User: How does this antibody Fv sit on its target, an RNA-binding protein from Cupriavidus?

Target: MSILLLGNLDAAATDEEIGSFLVKYGLPQYTSIEHVAGDGTRPAVRLTFDTLDDDTLEKLRERIHDMFWRGHKISALVLRERFN

Starting design: VH: EVQLQESGPSLVKPSQTLSLTCSVTGDSVTSGIWSWIRKFPGNKLEYMGYIYYDGIIYYHPSLKSRISITRDTSKNQYYLQLNSVTTEDTATYYCASEDEDVWGAGTTVTVSS VL: DIVLTQSPATLSVTPGDSVSLSCRASQSVRQYLHWYQQKSHESPRLLIKYQFLFLSGIPSRFSGSGSGTDFTLSINSVETEDFGMYFCQQEYNDALTFGGGTKLEIK

Co-folded model of the target and the binder:
Amino acid sequence: MSILLLGNLDAAATDEEIGSFLVKYGLPQYTSIEHVAGDGTRPAVRLTFDTLDDDTLEKLRERIHDMFWRGHKISALVLRERFN
Amino acid sequence: EVQLQESGPSLVKPSQTLSLTCSVTGDSVTSGIWSWIRKFPGNKLEYMGYIYYDGIIYYHPSLKSRISITRDTSKNQYYLQLNSVTTEDTATYYCASEDEDVWGAGTTVTVSS
Amino acid sequence: DIVLTQSPATLSVTPGDSVSLSCRASQSVRQYLHWYQQKSHESPRLLIKYQFLFLSGIPSRFSGSGSGTDFTLSINSVETEDFGMYFCQQEYNDALTFGGGTKLEIK
Repeated sequence: MSILLLGNLDAAATDEEIGSFLVKYGLPQYTSIEHVAGDGTRPAVRLTFDTLDDDTLEKLRERIHDMFWRGHKISALVLRERFN
Repeated sequence: EVQLQESGPSLVKPSQTLSLTCSVTGDSVTSGIWSWIRKFPGNKLEYMGYIYYDGIIYYHPSLKSRISITRDTSKNQYYLQLNSVTTEDTATYYCASEDEDVWGAGTTVTVSS
Repeated sequence: DIVLTQSPATLSVTPGDSVSLSCRASQSVRQYLHWYQQKSHESPRLLIKYQFLFLSGIPSRFSGSGSGTDFTLSINSVETEDFGMYFCQQEYNDALTFGGGTKLEIK
């Protein structure tokens, strides 16, 4: 199980559109999605992938980080576990 | 809404033990990660350590020989003990929730004879 | 310990100016860097995590950039409420460290 933080999204993007975008660029469909609270103008999501380890997700993250999608430059980060 | 409040003495003598309490409302100390941070005169910040939801503790290596972090889940509090203090331990001490990104107001502790 | 070096130590500006605050790490911290603000007589306030995750209530004039060793906090059109101390903080490893801070003050 691995977790991807994805930010600088188009505020109009739906969960399904986010999932389809990632699948287009070689990620599997996410297991779950959680919207991260903020000011509402710079949306971010936390995506869980039960089928990936952190090393594999990191290679896939590199495909989409700094990519333009729907007029926005996407930021992507694999969340590290800070505890056992 | 999570709120944290530090309490304890404002003055401690050299070689004594500094003991501080963080009182937490709006969340459980058994959920998330809870830290102690201090700010020295001159505006330097230092993470001292943190306690995880399952009771695992991390201590900064420079403090490991004299620091202790504990909690009391029935009071929803966690604690800092710093043994053998010197004047170099004079600082403002903060407790913080790492998961909620919320800090207490801080408490200033002076170590002086 | 990973050392974070912030520059300049003090930045004097007039409200309305745009500014950039630098944070440099002694080794790569990848994207695991955060920015804090501390105003006089207040506790530190987290502004930005990972350069792209903004905390609730943070004005859009704040932005973070960089990866690896070189990071920038930018404030577009500084307002009077923005004056104070700014710290970077790394979360790359368990030995969390702060930078020395930049004081943003009125000219």

Advisor: Every structure and binding effect here comes from computation, not experiment. H: and L: mark the heavy and light chains, target residues have no prefix, and numbering is sequential along each chain.

The light chain makes most of the contact. L:Tyr50 and L:Phe52 cover a strand surface around Leu5 and Leu77, while CDR-L1 reaches the helix bearing Glu58 and Arg61. CDR-L3 and H:Tyr52 meet the target's C-terminal tail, around Arg80 to Phe83.

User: What does L:E91Y/L:Y92L do? Both original residues hydrogen-bond to Arg80 through their backbones, and L:Glu91 forms a salt bridge with Arg82.

Advisor: Predicted binding is about the same, so the starting design remains the current lead. The backbone bonds survive and L:Tyr91 meets Phe83, as do H:Tyr50 and H:Glu98. H:Asp54 now pairs with Arg82, perhaps offsetting the lost bridge.

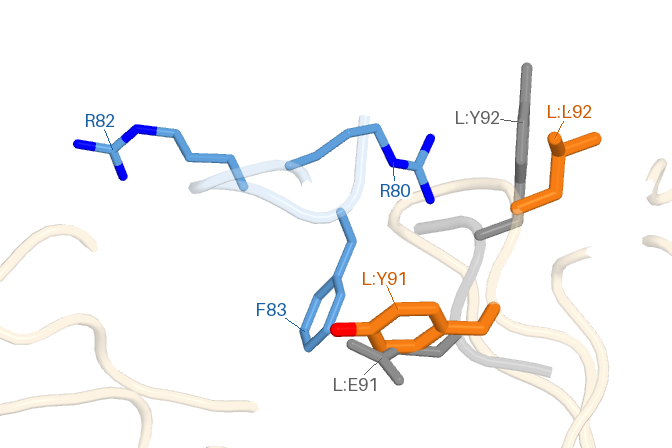
L:E91Y/L:Y92L beside Arg80, Arg82 and Phe83, with old side chains gray, new ones orange and target residues blue. Dashes in these pictures mark polar contacts in a single prediction; the text goes by what most predictions agree on, which may be fewer bonds.

User: And H:E98D/L:Q31M? H:Glu98 grazes Arg82, while L:Gln31 touches Leu77 and hydrogen-bonds to Arg61 and the Ala76 backbone.

Advisor: The pair is predicted to leave binding much as it is, and neither mutation is kept. H:Asp98 bridges to Arg82 and L:Tyr32 bonds to Arg80, but L:Met31 gives up the glutamine's hydrogen bonds, resting against His65 and Leu77. Gains and losses may cancel.

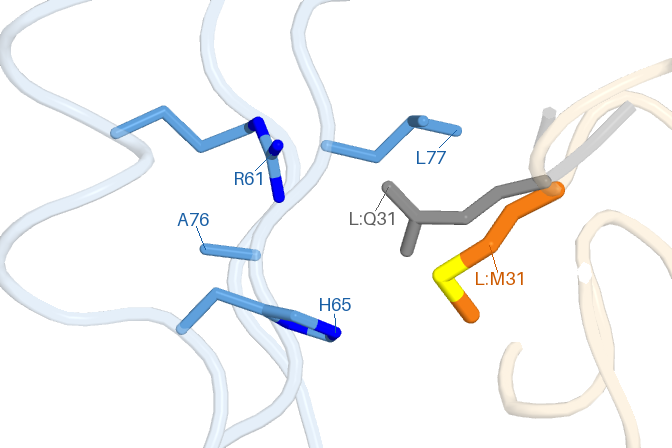
L:Q31M with Arg61, His65, Ala76 and Leu77.

User: What about L:Q31Y/L:Y32R? Besides the glutamine, this replaces a tyrosine that lies against Leu77 and Arg80 and bonds to the Val78 backbone.

Advisor: This variant is predicted to weaken binding greatly, with no reliable placement on the target. Arginine near Arg80 could be repelled, and tyrosine could crowd position 31, but their effects cannot be separated.

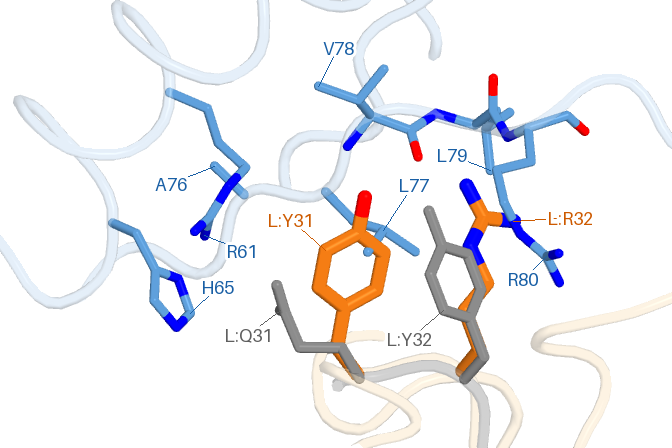
L:Q31Y/L:Y32R laid onto the earlier design's pose, near Arg61, Leu77, Val78 and Arg80.

User: L:Leu53 touches Val36. How does L:L53Y fare?

Advisor: Predicted binding hardly moves, and the lead stands. Tyrosine reaches Leu5 as well as Val36, so this hydrophobic patch seems to accept a ring without rewarding it.

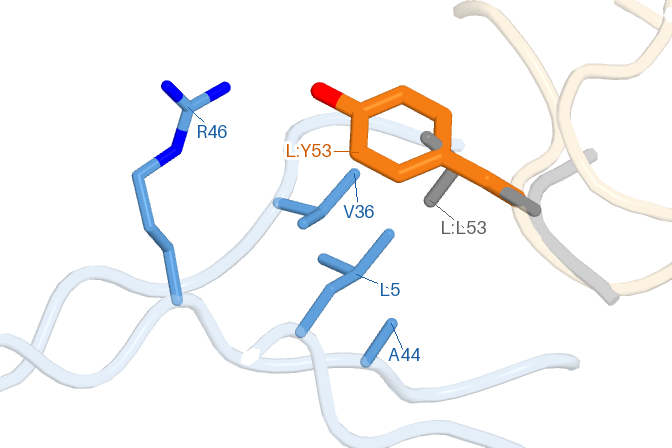
L:L53Y with Leu5, Val36, Ala44 and Arg46.

User: Take H:Y50F/L:F54Y. H:Tyr50 has no stable target contact, and L:Phe54 lies against Arg42.

Advisor: Together they are predicted to strengthen binding, and this becomes the current lead. H:Phe50 brushes Arg82, and L:Tyr54 stays against Arg42. Such similar contacts do not explain the gain or show which mutation supplies it.

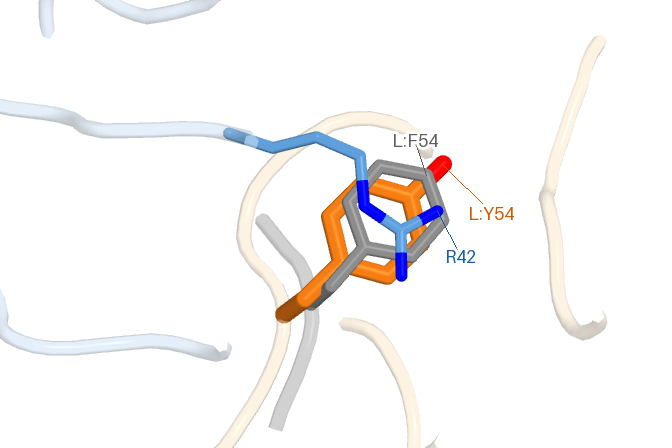
L:F54Y beside Arg42.

User: What happens with L:S56Q, where serine just reaches Gly38?

Advisor: No real change in binding is predicted, so serine stays. Glutamine only skims Ala37 and Gly38, probably too peripheral to matter.

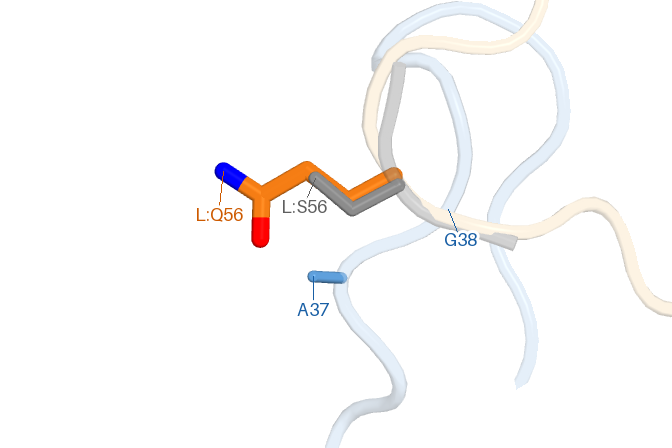
L:S56Q near Ala37 and Gly38.

User: And L:F52W/L:Y92Q? L:Phe52 covers Leu5, Gly7, Ser75 and Leu77, and the L:Tyr92 backbone bonds to Arg80.

Advisor: They are predicted to weaken binding severely, leaving the pose uncertain. Tryptophan may be too large for a site so close to the target's strands, though the glutamine could also contribute.

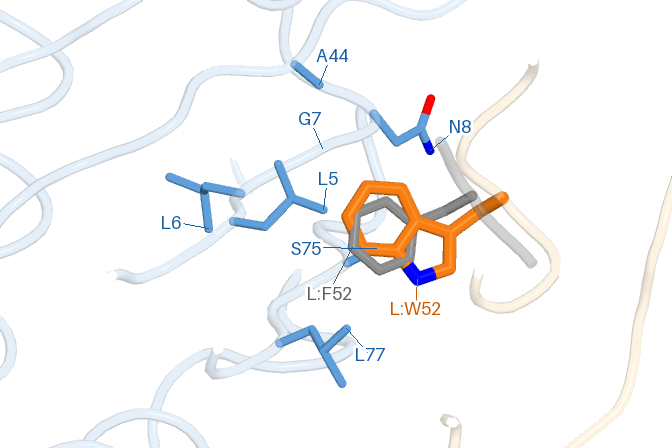
L:F52W with Leu5, Gly7, Ser75 and Leu77.

User: H:F50Y/L:L53I restores the heavy-chain tyrosine and replaces the leucine on Val36. H:Phe50 only brushes Arg82. What follows?

Advisor: Predicted binding holds level, and the lead is unchanged. H:Tyr50 brushes Arg82 too, while L:Ile53 shifts to Leu5. This hints that L:Tyr54 supplied the earlier gain, although isoleucine could mask a cost of the reversal.

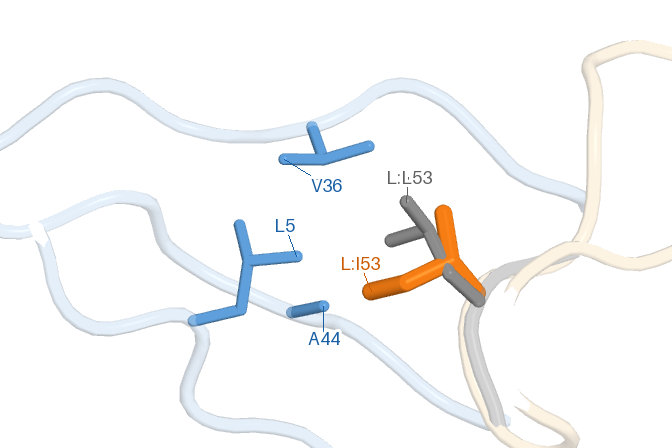
L:L53I with Leu5, Val36 and Ala44.

User: What if that leucine on Val36 takes a charge, with L:L53K?

Advisor: Lysine is predicted to weaken binding sharply, and no dependable pose emerges. Leucine, isoleucine and tyrosine all offer a nonpolar surface, whereas lysine probably puts an unwelcome charge between hydrophobic residues and near Arg46.

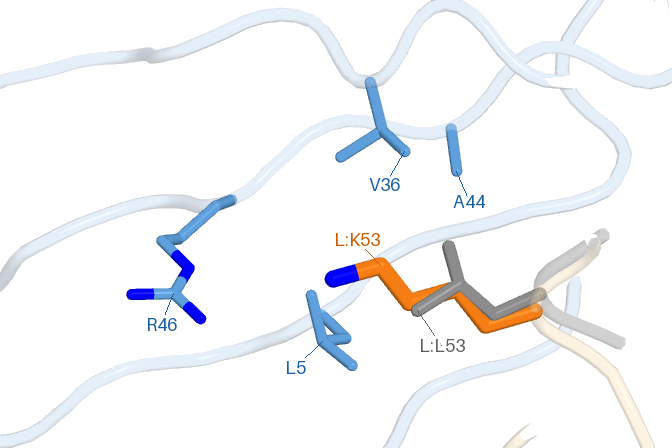
L:L53K laid onto the earlier design's pose, near Leu5, Val36, Ala44 and Arg46.

User: How about L:F52I, replacing the ring over Leu5, Gly7, Ser75 and Leu77?

Advisor: The prediction is essentially unchanged, and phenylalanine stays. Isoleucine retains Leu5 and Ser75, while L:Gln31 bonds to Ser75 and L:Leu53 reaches Leu5. A smaller hydrophobic side chain apparently suffices when neighbors compensate.

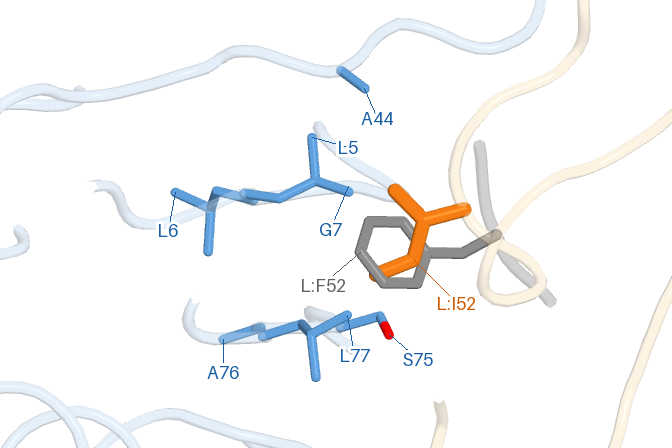
L:F52I with Leu5, Gly7, Ser75 and Leu77.

User: What does L:Y32D do to the tyrosine's hold on Leu77, Val78 and Arg80?

Advisor: It is predicted to weaken binding drastically, with no trustworthy pose. Aspartate might complement Arg80, but it cannot cover Leu77 like a ring. Since the variant with arginine here also fares badly, the tyrosine's shape likely matters more than charge.

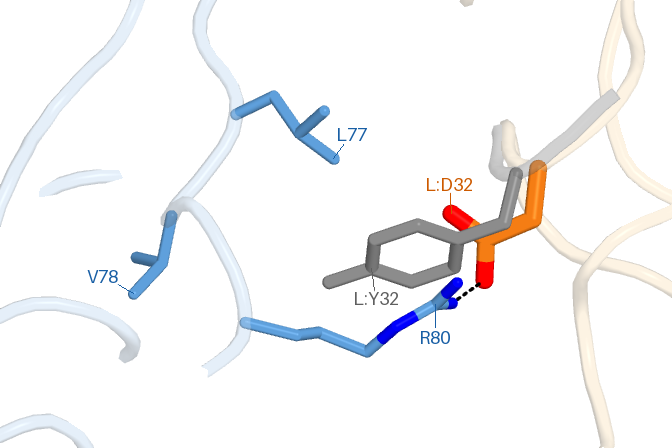
L:Y32D with Leu77, Val78 and Arg80.

User: In the current lead, L:Asp94 forms a salt bridge with Arg82. What comes of L:D94A?

Advisor: Alanine is predicted to strengthen binding greatly, making this the current lead. It nestles against Phe83 and forms a backbone-to-backbone hydrogen bond with Asn84. L:Leu96 also meets Phe83, while Arg82 gains a hydrogen bond from H:Tyr53 and a salt bridge with H:Asp54. A small, neutral residue seems to let the tail settle between the chains.

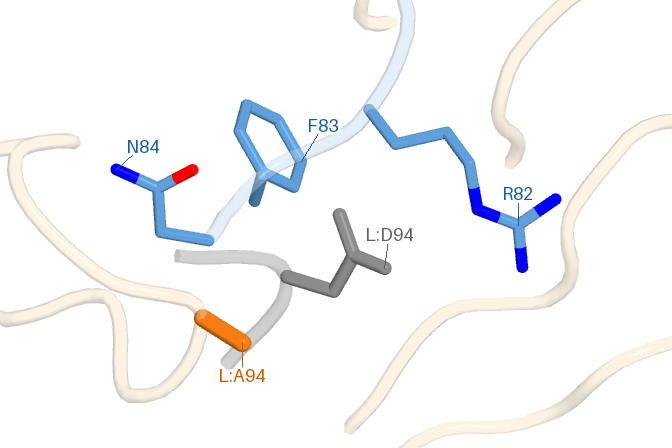
L:D94A with Arg82, Phe83 and Asn84.

User: And L:A94L, enlarging that alanine beside Phe83 and Asn84?

Advisor: That is predicted to weaken binding, so alanine stays. Leucine loses those contacts and only grazes Arg82. The H:Tyr53 bond to Arg82 and a bridge from L:Glu91 to Arg80 also vanish, suggesting that bulk displaces the tail.

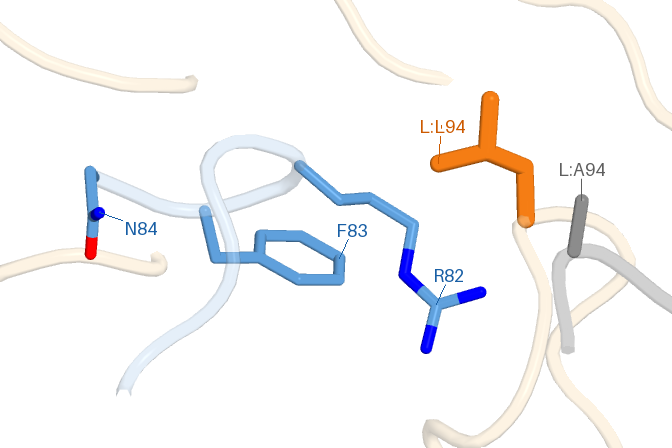
L:A94L with Arg82, Phe83 and Asn84.

User: L:Tyr54 rests against Arg42. What is the effect of L:Y54K?

Advisor: The mutation is predicted to weaken binding markedly. Lysine finds no lasting contact, L:Phe52 loses Leu77, and the backbone bond to Arg42 passes from L:Phe62 to L:Gln51. An aromatic ring can stack against arginine, whereas lysine probably repels it.

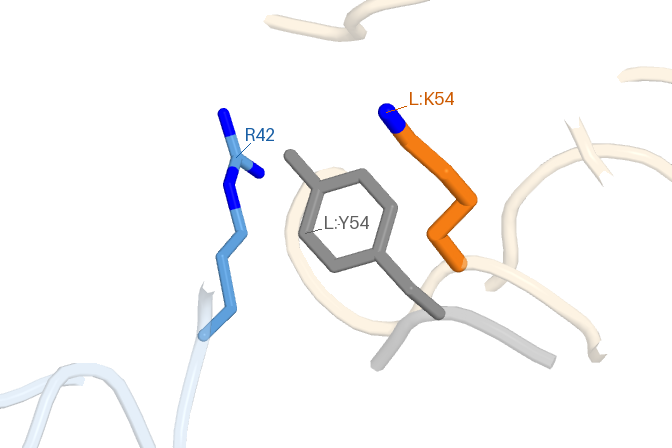
L:Y54K beside Arg42.

User: What about L:L55Q, where leucine makes glancing contact with Gly38?

Advisor: Glutamine is predicted to strengthen binding and joins the current lead. It only skims Gly38 and Asp39, but L:Tyr54 now lies against Asp39 too. The benefit may be indirect, with a polar neighbor helping the tyrosine settle against this loop.

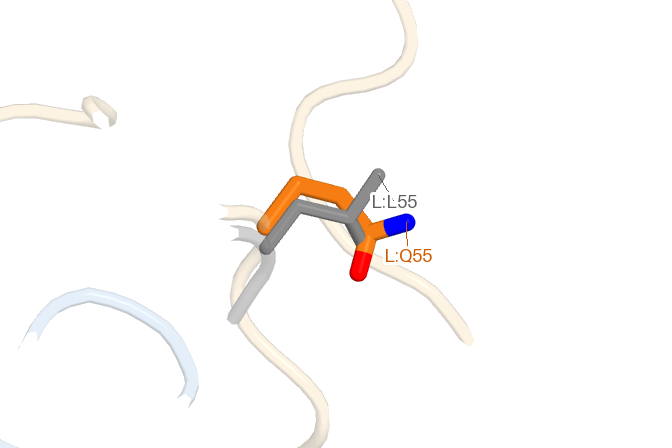
L:L55Q, with no target residue close enough to be drawn.

User: How does L:F52P affect the patch of Leu5, Gly7, Ser75 and Leu77 under that phenylalanine?

Advisor: Proline is predicted to weaken binding substantially. Only the Ser75 contact remains. Unlike isoleucine, it misses Leu5, and its constrained backbone may distort the loop.

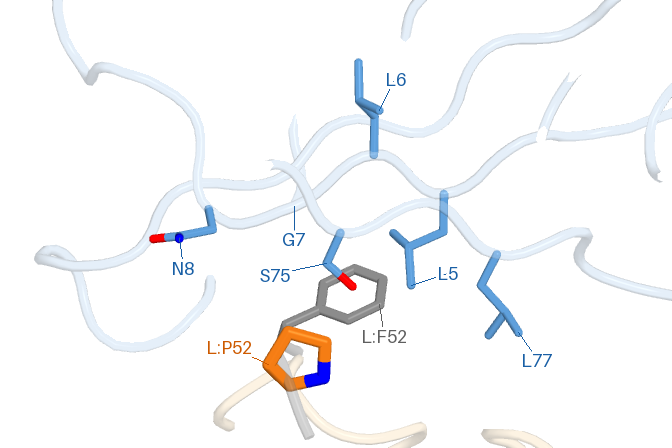
L:F52P with Leu5, Gly7, Ser75 and Leu77.

User: Consider L:R30H/L:Y54H. L:Arg30 pairs with Glu58 but sits near the like-charged Arg61, and L:Tyr54 touches Asp39 and Arg42.

Advisor: The combination is predicted to weaken binding heavily, and its placement is unreliable. Histidine probably gives up the salt bridge at one site and offers a smaller ring at the other. Either could be responsible.

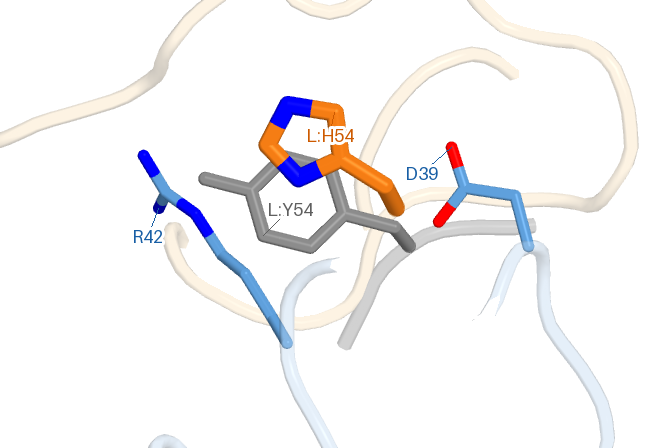
L:Y54H with Asp39 and Arg42.

User: And H:Y53E? That tyrosine lies against Glu81 and hydrogen-bonds to it and to Arg82.

Advisor: Glutamate is predicted to weaken binding and is not kept. It makes no persistent contact, perhaps because Glu81 repels it. The tail also loses its links from Arg82 to H:Asp54, Phe83 to H:Glu98 and Asn84 to L:Ala94.

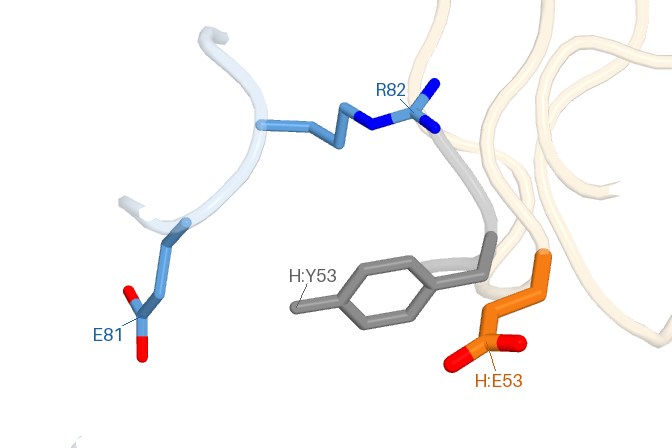
H:Y53E with Glu81 and Arg82.

User: Which design comes out best, and what does this target want?

Advisor: The best carries H:Y50F/L:F54Y/L:L55Q/L:D94A. These are predicted to strengthen binding greatly over the start, with a confidently modelled interface.

Final design: VH: EVQLQESGPSLVKPSQTLSLTCSVTGDSVTSGIWSWIRKFPGNKLEYMGFIYYDGIIYYHPSLKSRISITRDTSKNQYYLQLNSVTTEDTATYYCASEDEDVWGAGTTVTVSS VL: DIVLTQSPATLSVTPGDSVSLSCRASQSVRQYLHWYQQKSHESPRLLIKYQFLYQSGIPSRFSGSGSGTDFTLSINSVETEDFGMYFCQQEYNAALTFGGGTKLEIK

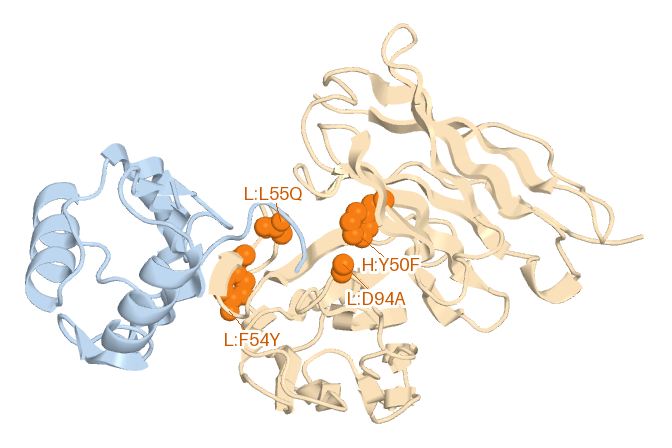
The whole final complex, with the target pale blue, the binder pale orange and side chains that differ from the start as orange spheres.

On the strand surface, the predictions favor L:Tyr32 against Leu77 and Arg80, phenylalanine or isoleucine at L:52, and an uncharged, largely hydrophobic residue at L:53. At the loop bearing Asp39 and Arg42, they favor tyrosine at L:54 with glutamine beside it at L:55.

At the tail, they favor a small, neutral L:Ala94, with Phe83 enclosed by both chains, including H:Phe50 and L:Leu96. H:Tyr53 and H:Asp54 supply polar partners for Arg82, while L:91 and L:92 hold Arg80 through their backbones.

They disfavor lysine at L:53 or L:54, proline at L:52, aspartate or leucine at L:94, and acids replacing L:Tyr32 or H:Tyr53. Although the site is rich in arginine, adding negative charge is no dependable gain, and the predictions favor preserving the rings and leaving the tail room to settle.